# Mutating a minibinder against a nucleoside 2-deoxyribosyltransferase

The surface covered by the binder ran along a helix of the target, across an exposed strand and its flanking loops, and onto a further helix. It mixed hydrophobic patches with charged side chains and accessible backbone. The target was a nucleoside 2-deoxyribosyltransferase from the Parcubacteria group, and the binder was a helical protein of 70 residues.

Target sequence: MKSIVICGSQRYKNGIYDFANKLSELGAPLVLTPNFFSHDHLLQKDERERLQDRAYRIRVPAMVYAHFDRMRKAEVCFIYNKDGYLGVNTTLEIGYAHGKGMPIYALERECSTKQGGEICREILFTDIITTPEALIKRLV

Starting binder: DEDDEEFERQLYYLIQNIEDLIEAFEDFKEFIEEARKSGEPIDKEELDDFIEEVAFLYRQLMFSIKRLRQ

Modelled complex:
Amino acid sequence: MKSIVICGSQRYKNGIYDFANKLSELGAPLVLTPNFFSHDHLLQKDERERLQDRAYRIRVPAMVYAHFDRMRKAEVCFIYNKDGYLGVNTTLEIGYAHGKGMPIYALERECSTKQGGEICREILFTDIITTPEALIKRLV
Amino acid sequence: DEDDEEFERQLYYLIQNIEDLIEAFEDFKEFIEEARKSGEPIDKEELDDFIEEVAFLYRQLMFSIKRLRQ
Repeated sequence: MKSIVICGSQRYKNGIYDFANKLSELGAPLVLTPNFFSHDHLLQKDERERLQDRAYRIRVPAMVYAHFDRMRKAEVCFIYNKDGYLGVNTTLEIGYAHGKGMPIYALERECSTKQGGEICREILFTDIITTPEALIKRLV
Repeated sequence: DEDDEEFERQLYYLIQNIEDLIEAFEDFKEFIEEARKSGEPIDKEELDDFIEEVAFLYRQLMFSIKRLRQ
């Protein structure tokens, strides 16, 4: 059974944790998630404004490198792109996973969402897998 | 031997879960030490993020231990 790293936005923190817990219940031997930084008041700000926040400046860069470390420990990458939304960091992580030769599964097609998906991301997906059960079946 | 390889793989994943939890505790400790040094109020959302991460990793550790005991 392969190890799995999940990539996705803190917007979907609870959904990501639920997905990961279900994978572990179904027998996945190692499931890794992002660290999350839940400063809701920053969600509507641009990067220049966010850089005024001390906690953001300190934690977020370290969290980016920490997640690359998690991806190096995993065999499979899963992109939690619910409603077609991904943070900027997840696009970088898709490229990193591709460069490592990791299979990349995603929750949804980029072009099927109401928000503009990006074809440059979808072309790197190995397949679309919508449930933890389906992912486990694929990885058996 | 396939049984030895599977046992070694299970131990490898258990060690990874342990290491991830140790790292999370170290990060949490550093966060608390920074708050003490600065004298500023602890950001409750950031505290909750650390707590939720530790709780998630602990659950992953328990799954790994349960799998090994079977």

All structures and outcomes here were computed, so they are predictions of binding and were not measured. Each mutant was made from the incumbent, the best design up to that point, and compared with it.

## D to H at position 43, E to K at 45, F to I at 56, R to W at 67

This mutant was a far poorer predicted binder than the starting design. In the incumbent, binder F56 lay against target Y17, A20, N21 and T33, while binder R67 hydrogen-bonded to the backbone of target G27 and A28. Binder E45 contacted target S38 and D40, and binder D43 only grazed target H39. The mutant could not be placed reliably, and no single mutation could be blamed.

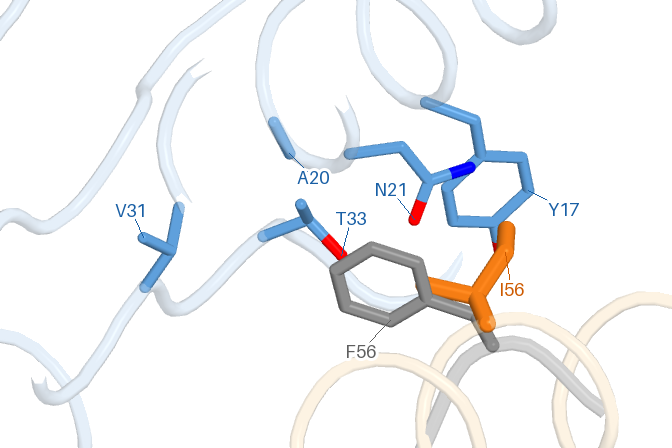
F to I at position 56, overlaid on the earlier pose near target Y17, A20, N21 and T33, with the old side chain gray, the new one orange and target residues blue. Throughout, dashed lines are the polar contacts of just the one model drawn; the text counts only contacts that most of the models share.

## E to Q at position 34, E to P at 40, Q to W at 60

The result was a much poorer predicted binder, with no dependable pose. Binder E34 had formed a salt bridge with target R54, and binder Q60 had hydrogen-bonded to target N21 and S24. Binder E40, in a loop, had no steady partner. Lost charge, a bulky tryptophan or a stiffened loop could each have contributed.

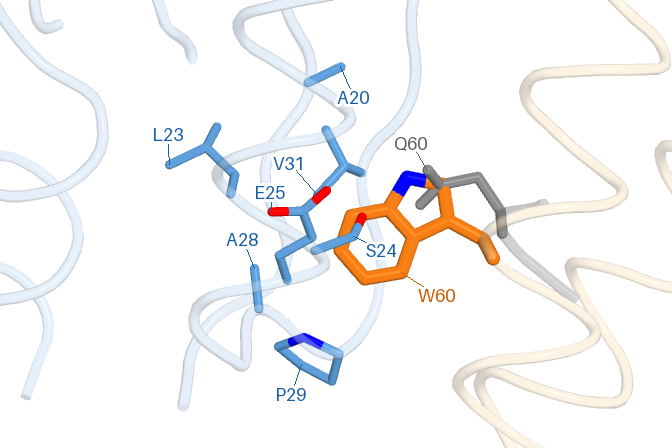
Q to W at position 60, overlaid on the earlier pose near target A20, S24 and V31.

## F to L at position 56

Leucine alone made a poorer predicted binder. The phenylalanine had spread over target Y17, A20, N21 and T33, whereas the mutant's placement was uncertain. Since leucine is also hydrophobic, the patch probably favored the size and flat face of the ring.

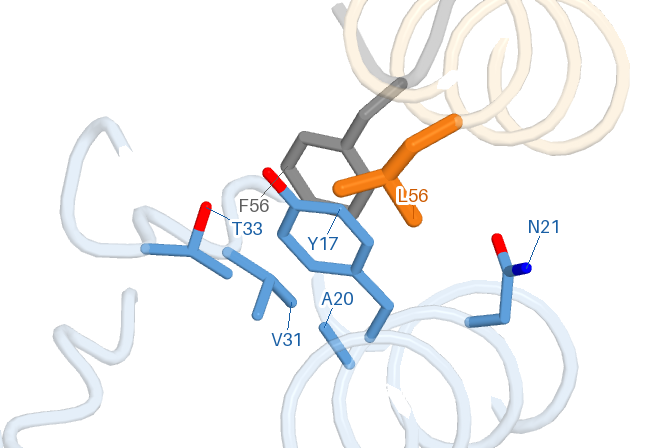
F to L at position 56, beside target Y17, A20, N21 and T33.

## D to Q at position 20, E to R at 45, E to G at 53, Q to Y at 60

Together these gave a poorer predicted binder, again without a trustworthy pose. They replaced the binder's D20, which paired with target K73, its E53, which hydrogen-bonded to target N35, and the polar contacts at positions 45 and 60. Glycine may also have weakened the second helix, but the effects could not be separated.

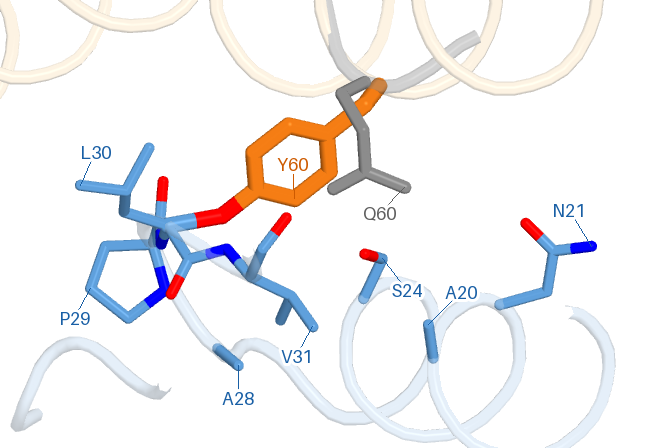
Q to Y at position 60, near target A20, N21, S24 and V31.

## Y to D at position 13, E to F at 45, E to Q at 52, F to S at 56

This combination was a far poorer predicted binder and had no reliable placement. Binder Y13 had rested on target P29 and L30, and binder E52 had paired with target K13. Serine at position 56 was a plausible culprit, given that even leucine had fallen short there, although three other mutations accompanied it.

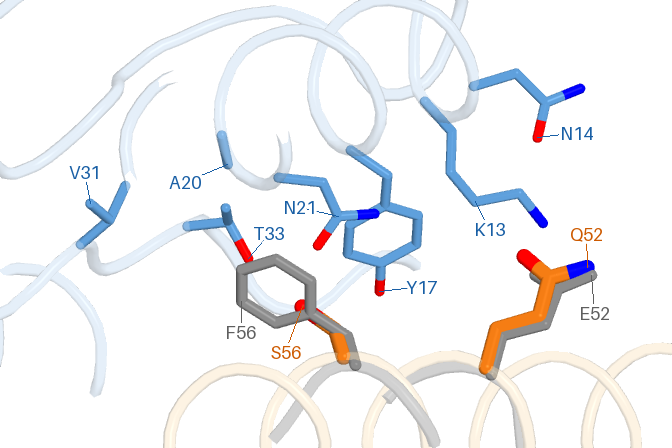
F to S at position 56 and E to Q at 52, overlaid on the earlier pose near target K13, Y17, A20 and T33.

## Y to L at position 13, Q to D at 16, D to T at 49

Once more the mutant was a much poorer predicted binder, leaving the starting design as incumbent. Binder D49 had made a salt bridge with target K13 and hydrogen bonds to the side chain and backbone of target S38. Threonine cannot supply that charge and suits helices poorly. With no credible pose, however, the mutations at positions 13 and 16, both near target L30, could not be excluded.

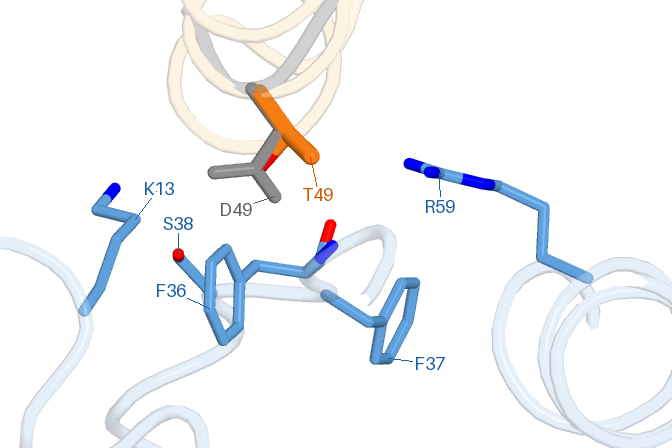
D to T at position 49, overlaid on the earlier pose near target K13, S38 and R59.

## F to R at position 63

Arginine produced a far better predicted binder, which became the incumbent. The phenylalanine had simply leaned on target S24 and E25. Arginine kept that packing and added a salt bridge to E25 and hydrogen bonds to target N21 and S24. Binder Q60 gave up its bonds to those two residues, while binder F56 gained contact with target V31. A long, positive hydrogen-bond donor apparently suited this polar, acidic spot better than a ring.

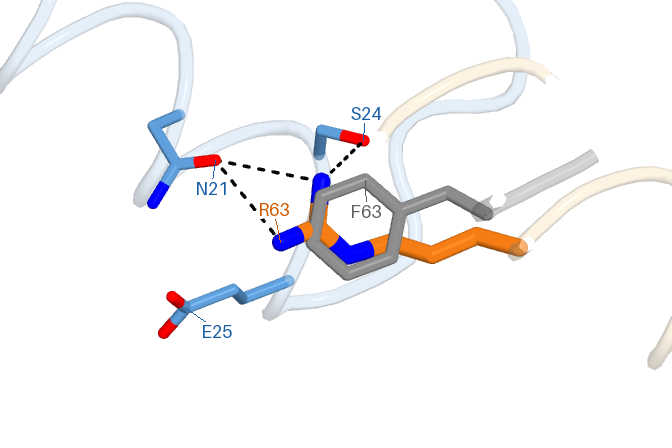
F to R at position 63, beside target N21, S24 and E25.

## Y to F at position 12, N to Y at 17, E to K at 45, R to K at 59

A better predicted binder emerged in a shifted pose, and all four mutations were carried forward. Binder F12 packed on target K73, where the tyrosine had made no steady contact. Binder N17 had only brushed target L30, but its replacement packed there and hydrogen-bonded to the backbone of target V31.

The lysine at position 45 removed a like-charge encounter with target D40 but lost the packing on target S38. The one at 59 gave up a hydrogen bond to target N21. Meanwhile, binder Q16 and E19 engaged target K73 as binder D20 left it. The gain belonged to the set as a whole.

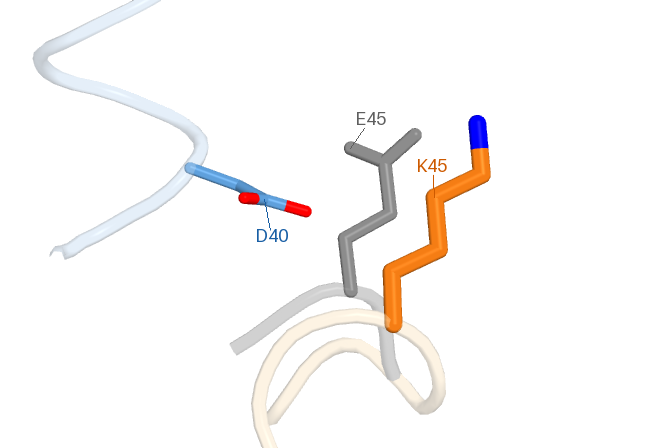
E to K at position 45, near target D40, with the old binder overlaid on the new pose.

## Y to N at position 13, D to G at 20, R to M at 67

These mutations yielded a poorer predicted binder. Asparagine still touched target L30 but no longer P29. Glycine removed the salt bridge that binder D20 now made with target R70, and methionine lost the hydrogen bond from binder R67 to the backbone of target A28. Any of these losses might have mattered.

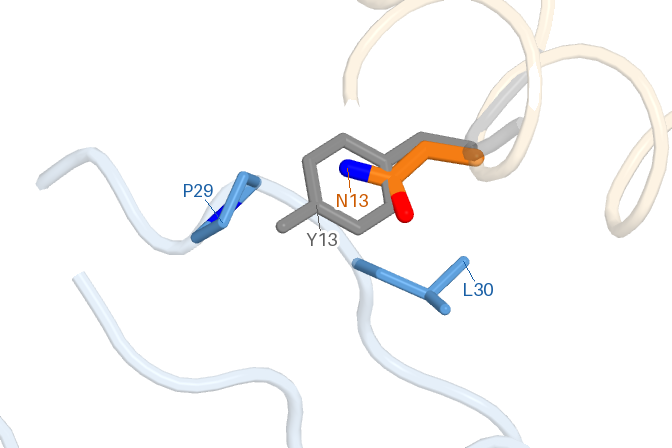
Y to N at position 13, beside target P29 and L30.

## E to K at position 40

The charge reversal left an essentially equivalent predicted binder, and the incumbent stayed. Neither side chain made steady contact with the target from this loop, which probably explained the indifference.

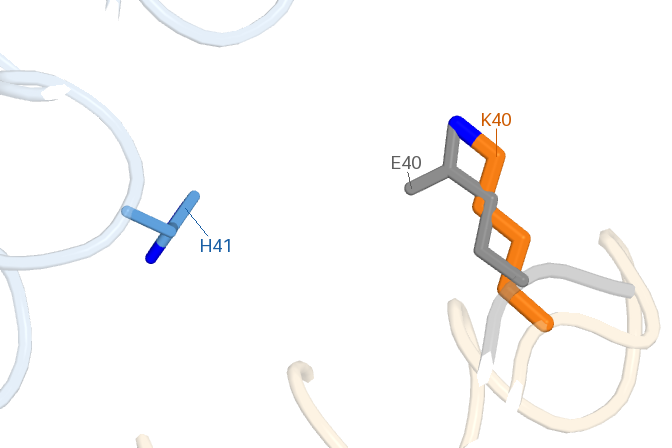
E to K at position 40, with target H41 drawn.

## Y to A at position 58

With alanine, the design was neither a better nor a poorer predicted binder to any clear degree, and the mutation was not kept. Position 58 lay on the second helix but had no lasting target contact before or after.

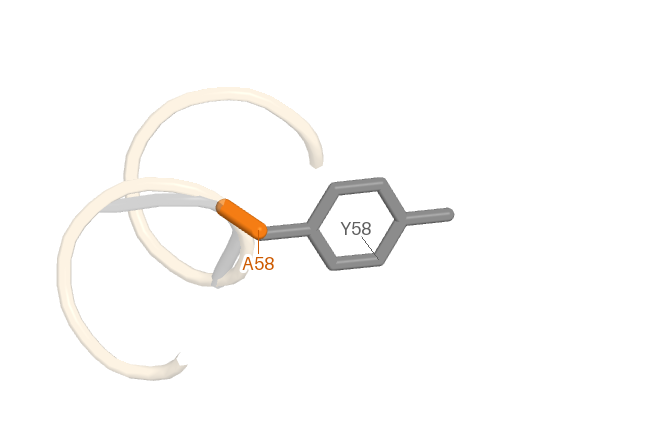
Y to A at position 58, with no target residue near enough to draw.

## Y to A at position 13

This mutant was about as good a predicted binder as the incumbent, which was retained. Alanine still packed on target P29 and L30, and binder R9 picked up contacts with target M1 and E75. The ring thus seemed dispensable in this background: an interface residue need not be large to be adequate.

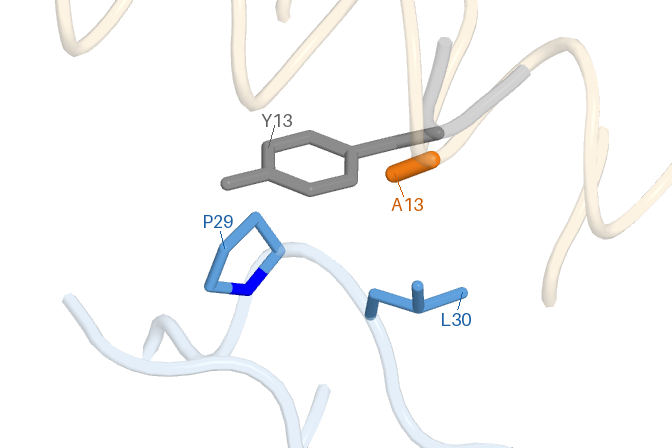
Y to A at position 13, beside target P29 and L30.

## D to L at position 27, E to K at 40, E to R at 53

The three together made a better predicted binder and the next incumbent. Binder D27 had contacted target N35 and F37, whereas leucine packed on target M63, a natural hydrophobic partner. At position 53, arginine traded a hydrogen bond to the backbone of target F37 for bonds to target T33 and the backbone of T33 and P34. It also packed on target N35, though it lay near the like charge of target R70.

Binder K40 still had no steady contact and had made no difference alone, so positions 27 and 53 were the likelier sources of the gain.

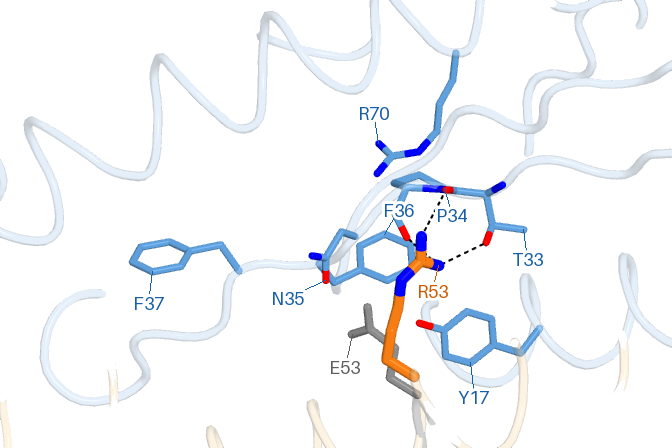
E to R at position 53, near target T33, P34, N35, F37 and R70.

## Q to E at position 16, E to K at 19, D to M at 20, R to D at 53

The outcome was a poorer predicted binder. Binder E16 formed a salt bridge with target K73 but sat near acidic target D69. Binder K19 paired with D69 but now faced K73 with a like charge, where glutamate had made a salt bridge. Methionine at position 20 packed on target R70 without pairing with its charge, and binder D53 turned toward target K13 and Y17. The new charge conflicts and lost pairings may have outweighed the new salt bridges.

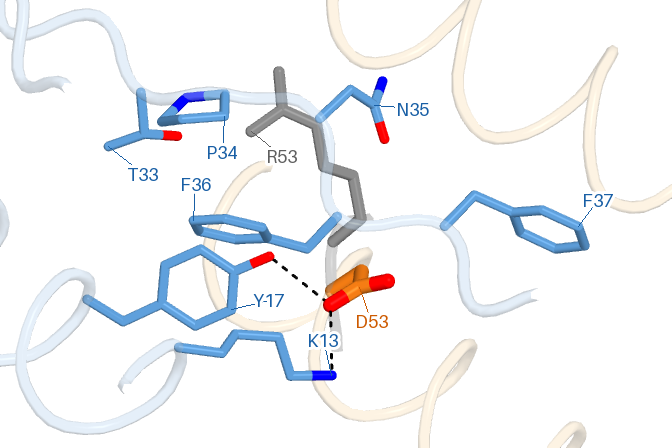
R to D at position 53, near target K13, Y17, T33 and N35.

## Q to E at position 16, E to M at 34, K to R at 59

This too was a poorer predicted binder. Glutamate at position 16 again exchanged a hydrogen bond to target K73 for a salt bridge. Methionine at 34 packed on target A55 but gave up the incumbent's salt bridge with target R59, a possible cause of the decline. At binder position 59, both side chains only skimmed target N21. Glutamate at 16 had now appeared in two poorer mutants, though never alone.

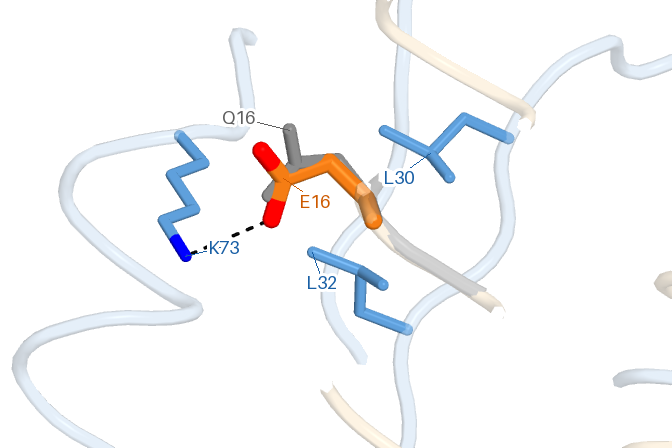
Q to E at position 16, beside target L30, L32 and K73.

## R to D at position 53

On its own, aspartate gave a comparable predicted binder and did not displace the incumbent. It replaced the arginine's contacts along target T33 to N35 with a salt bridge to target K13 and a hydrogen bond to target Y17. Either charge could apparently find partners here. This pointed to positions 16, 19 and 20 for the earlier decline involving this mutation. It also hinted, without proof, that binder L27 had mattered in the last gain.

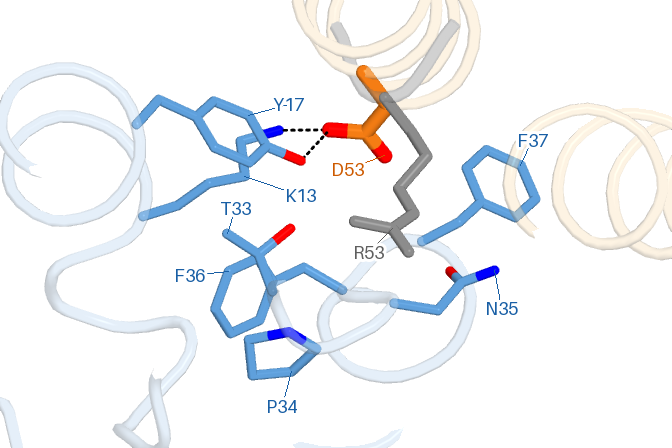
R to D at position 53, near target K13, Y17, T33, P34 and N35.

## The final design and what the target favored

The best design carried F12, Y17, L27, K40, K45, R53, K59 and R63. It was a far better predicted binder than the start, with a confidently modelled interface.

Final binder: DEDDEEFERQLFYLIQYIEDLIEAFELFKEFIEEARKSGKPIDKKELDDFIERVAFLYKQLMRSIKRLRQ

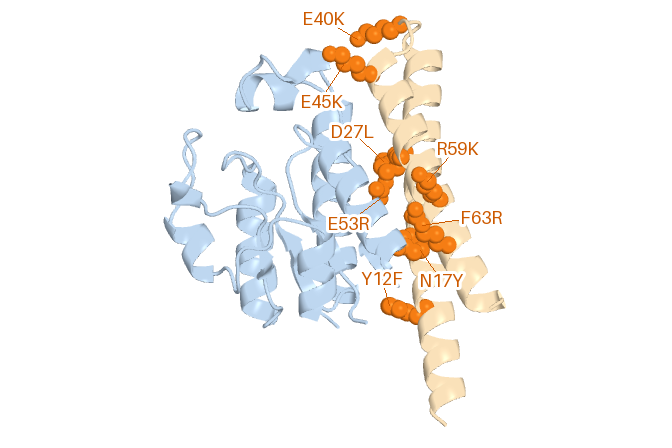
The final complex, with the target pale blue, the binder pale orange and side chains that differ from the start as orange spheres.

The predictions most clearly favored two residues on the binder's second helix: phenylalanine at 56, covering target Y17, A20, N21 and T33, and arginine at 63, meeting target N21, S24 and E25.

Evidence from combined mutations was less direct. It favored aromatic side chains at binder positions 12 and 17, against target K73 and L30, and leucine at 27, against target M63. It also supported keeping acids at binder positions 19, 20, 34, 49 and 52 opposite the target's lysines and arginines, and hydrogen-bond donors at 60 and 67. Binder position 13 tolerated alanine, as did 58, while 40 and 53 accepted either charge.

The predictions argued against replacing the ring at binder position 56 or putting one back at 63 and, more tentatively, against stripping those acids or placing a positive charge beside target K73.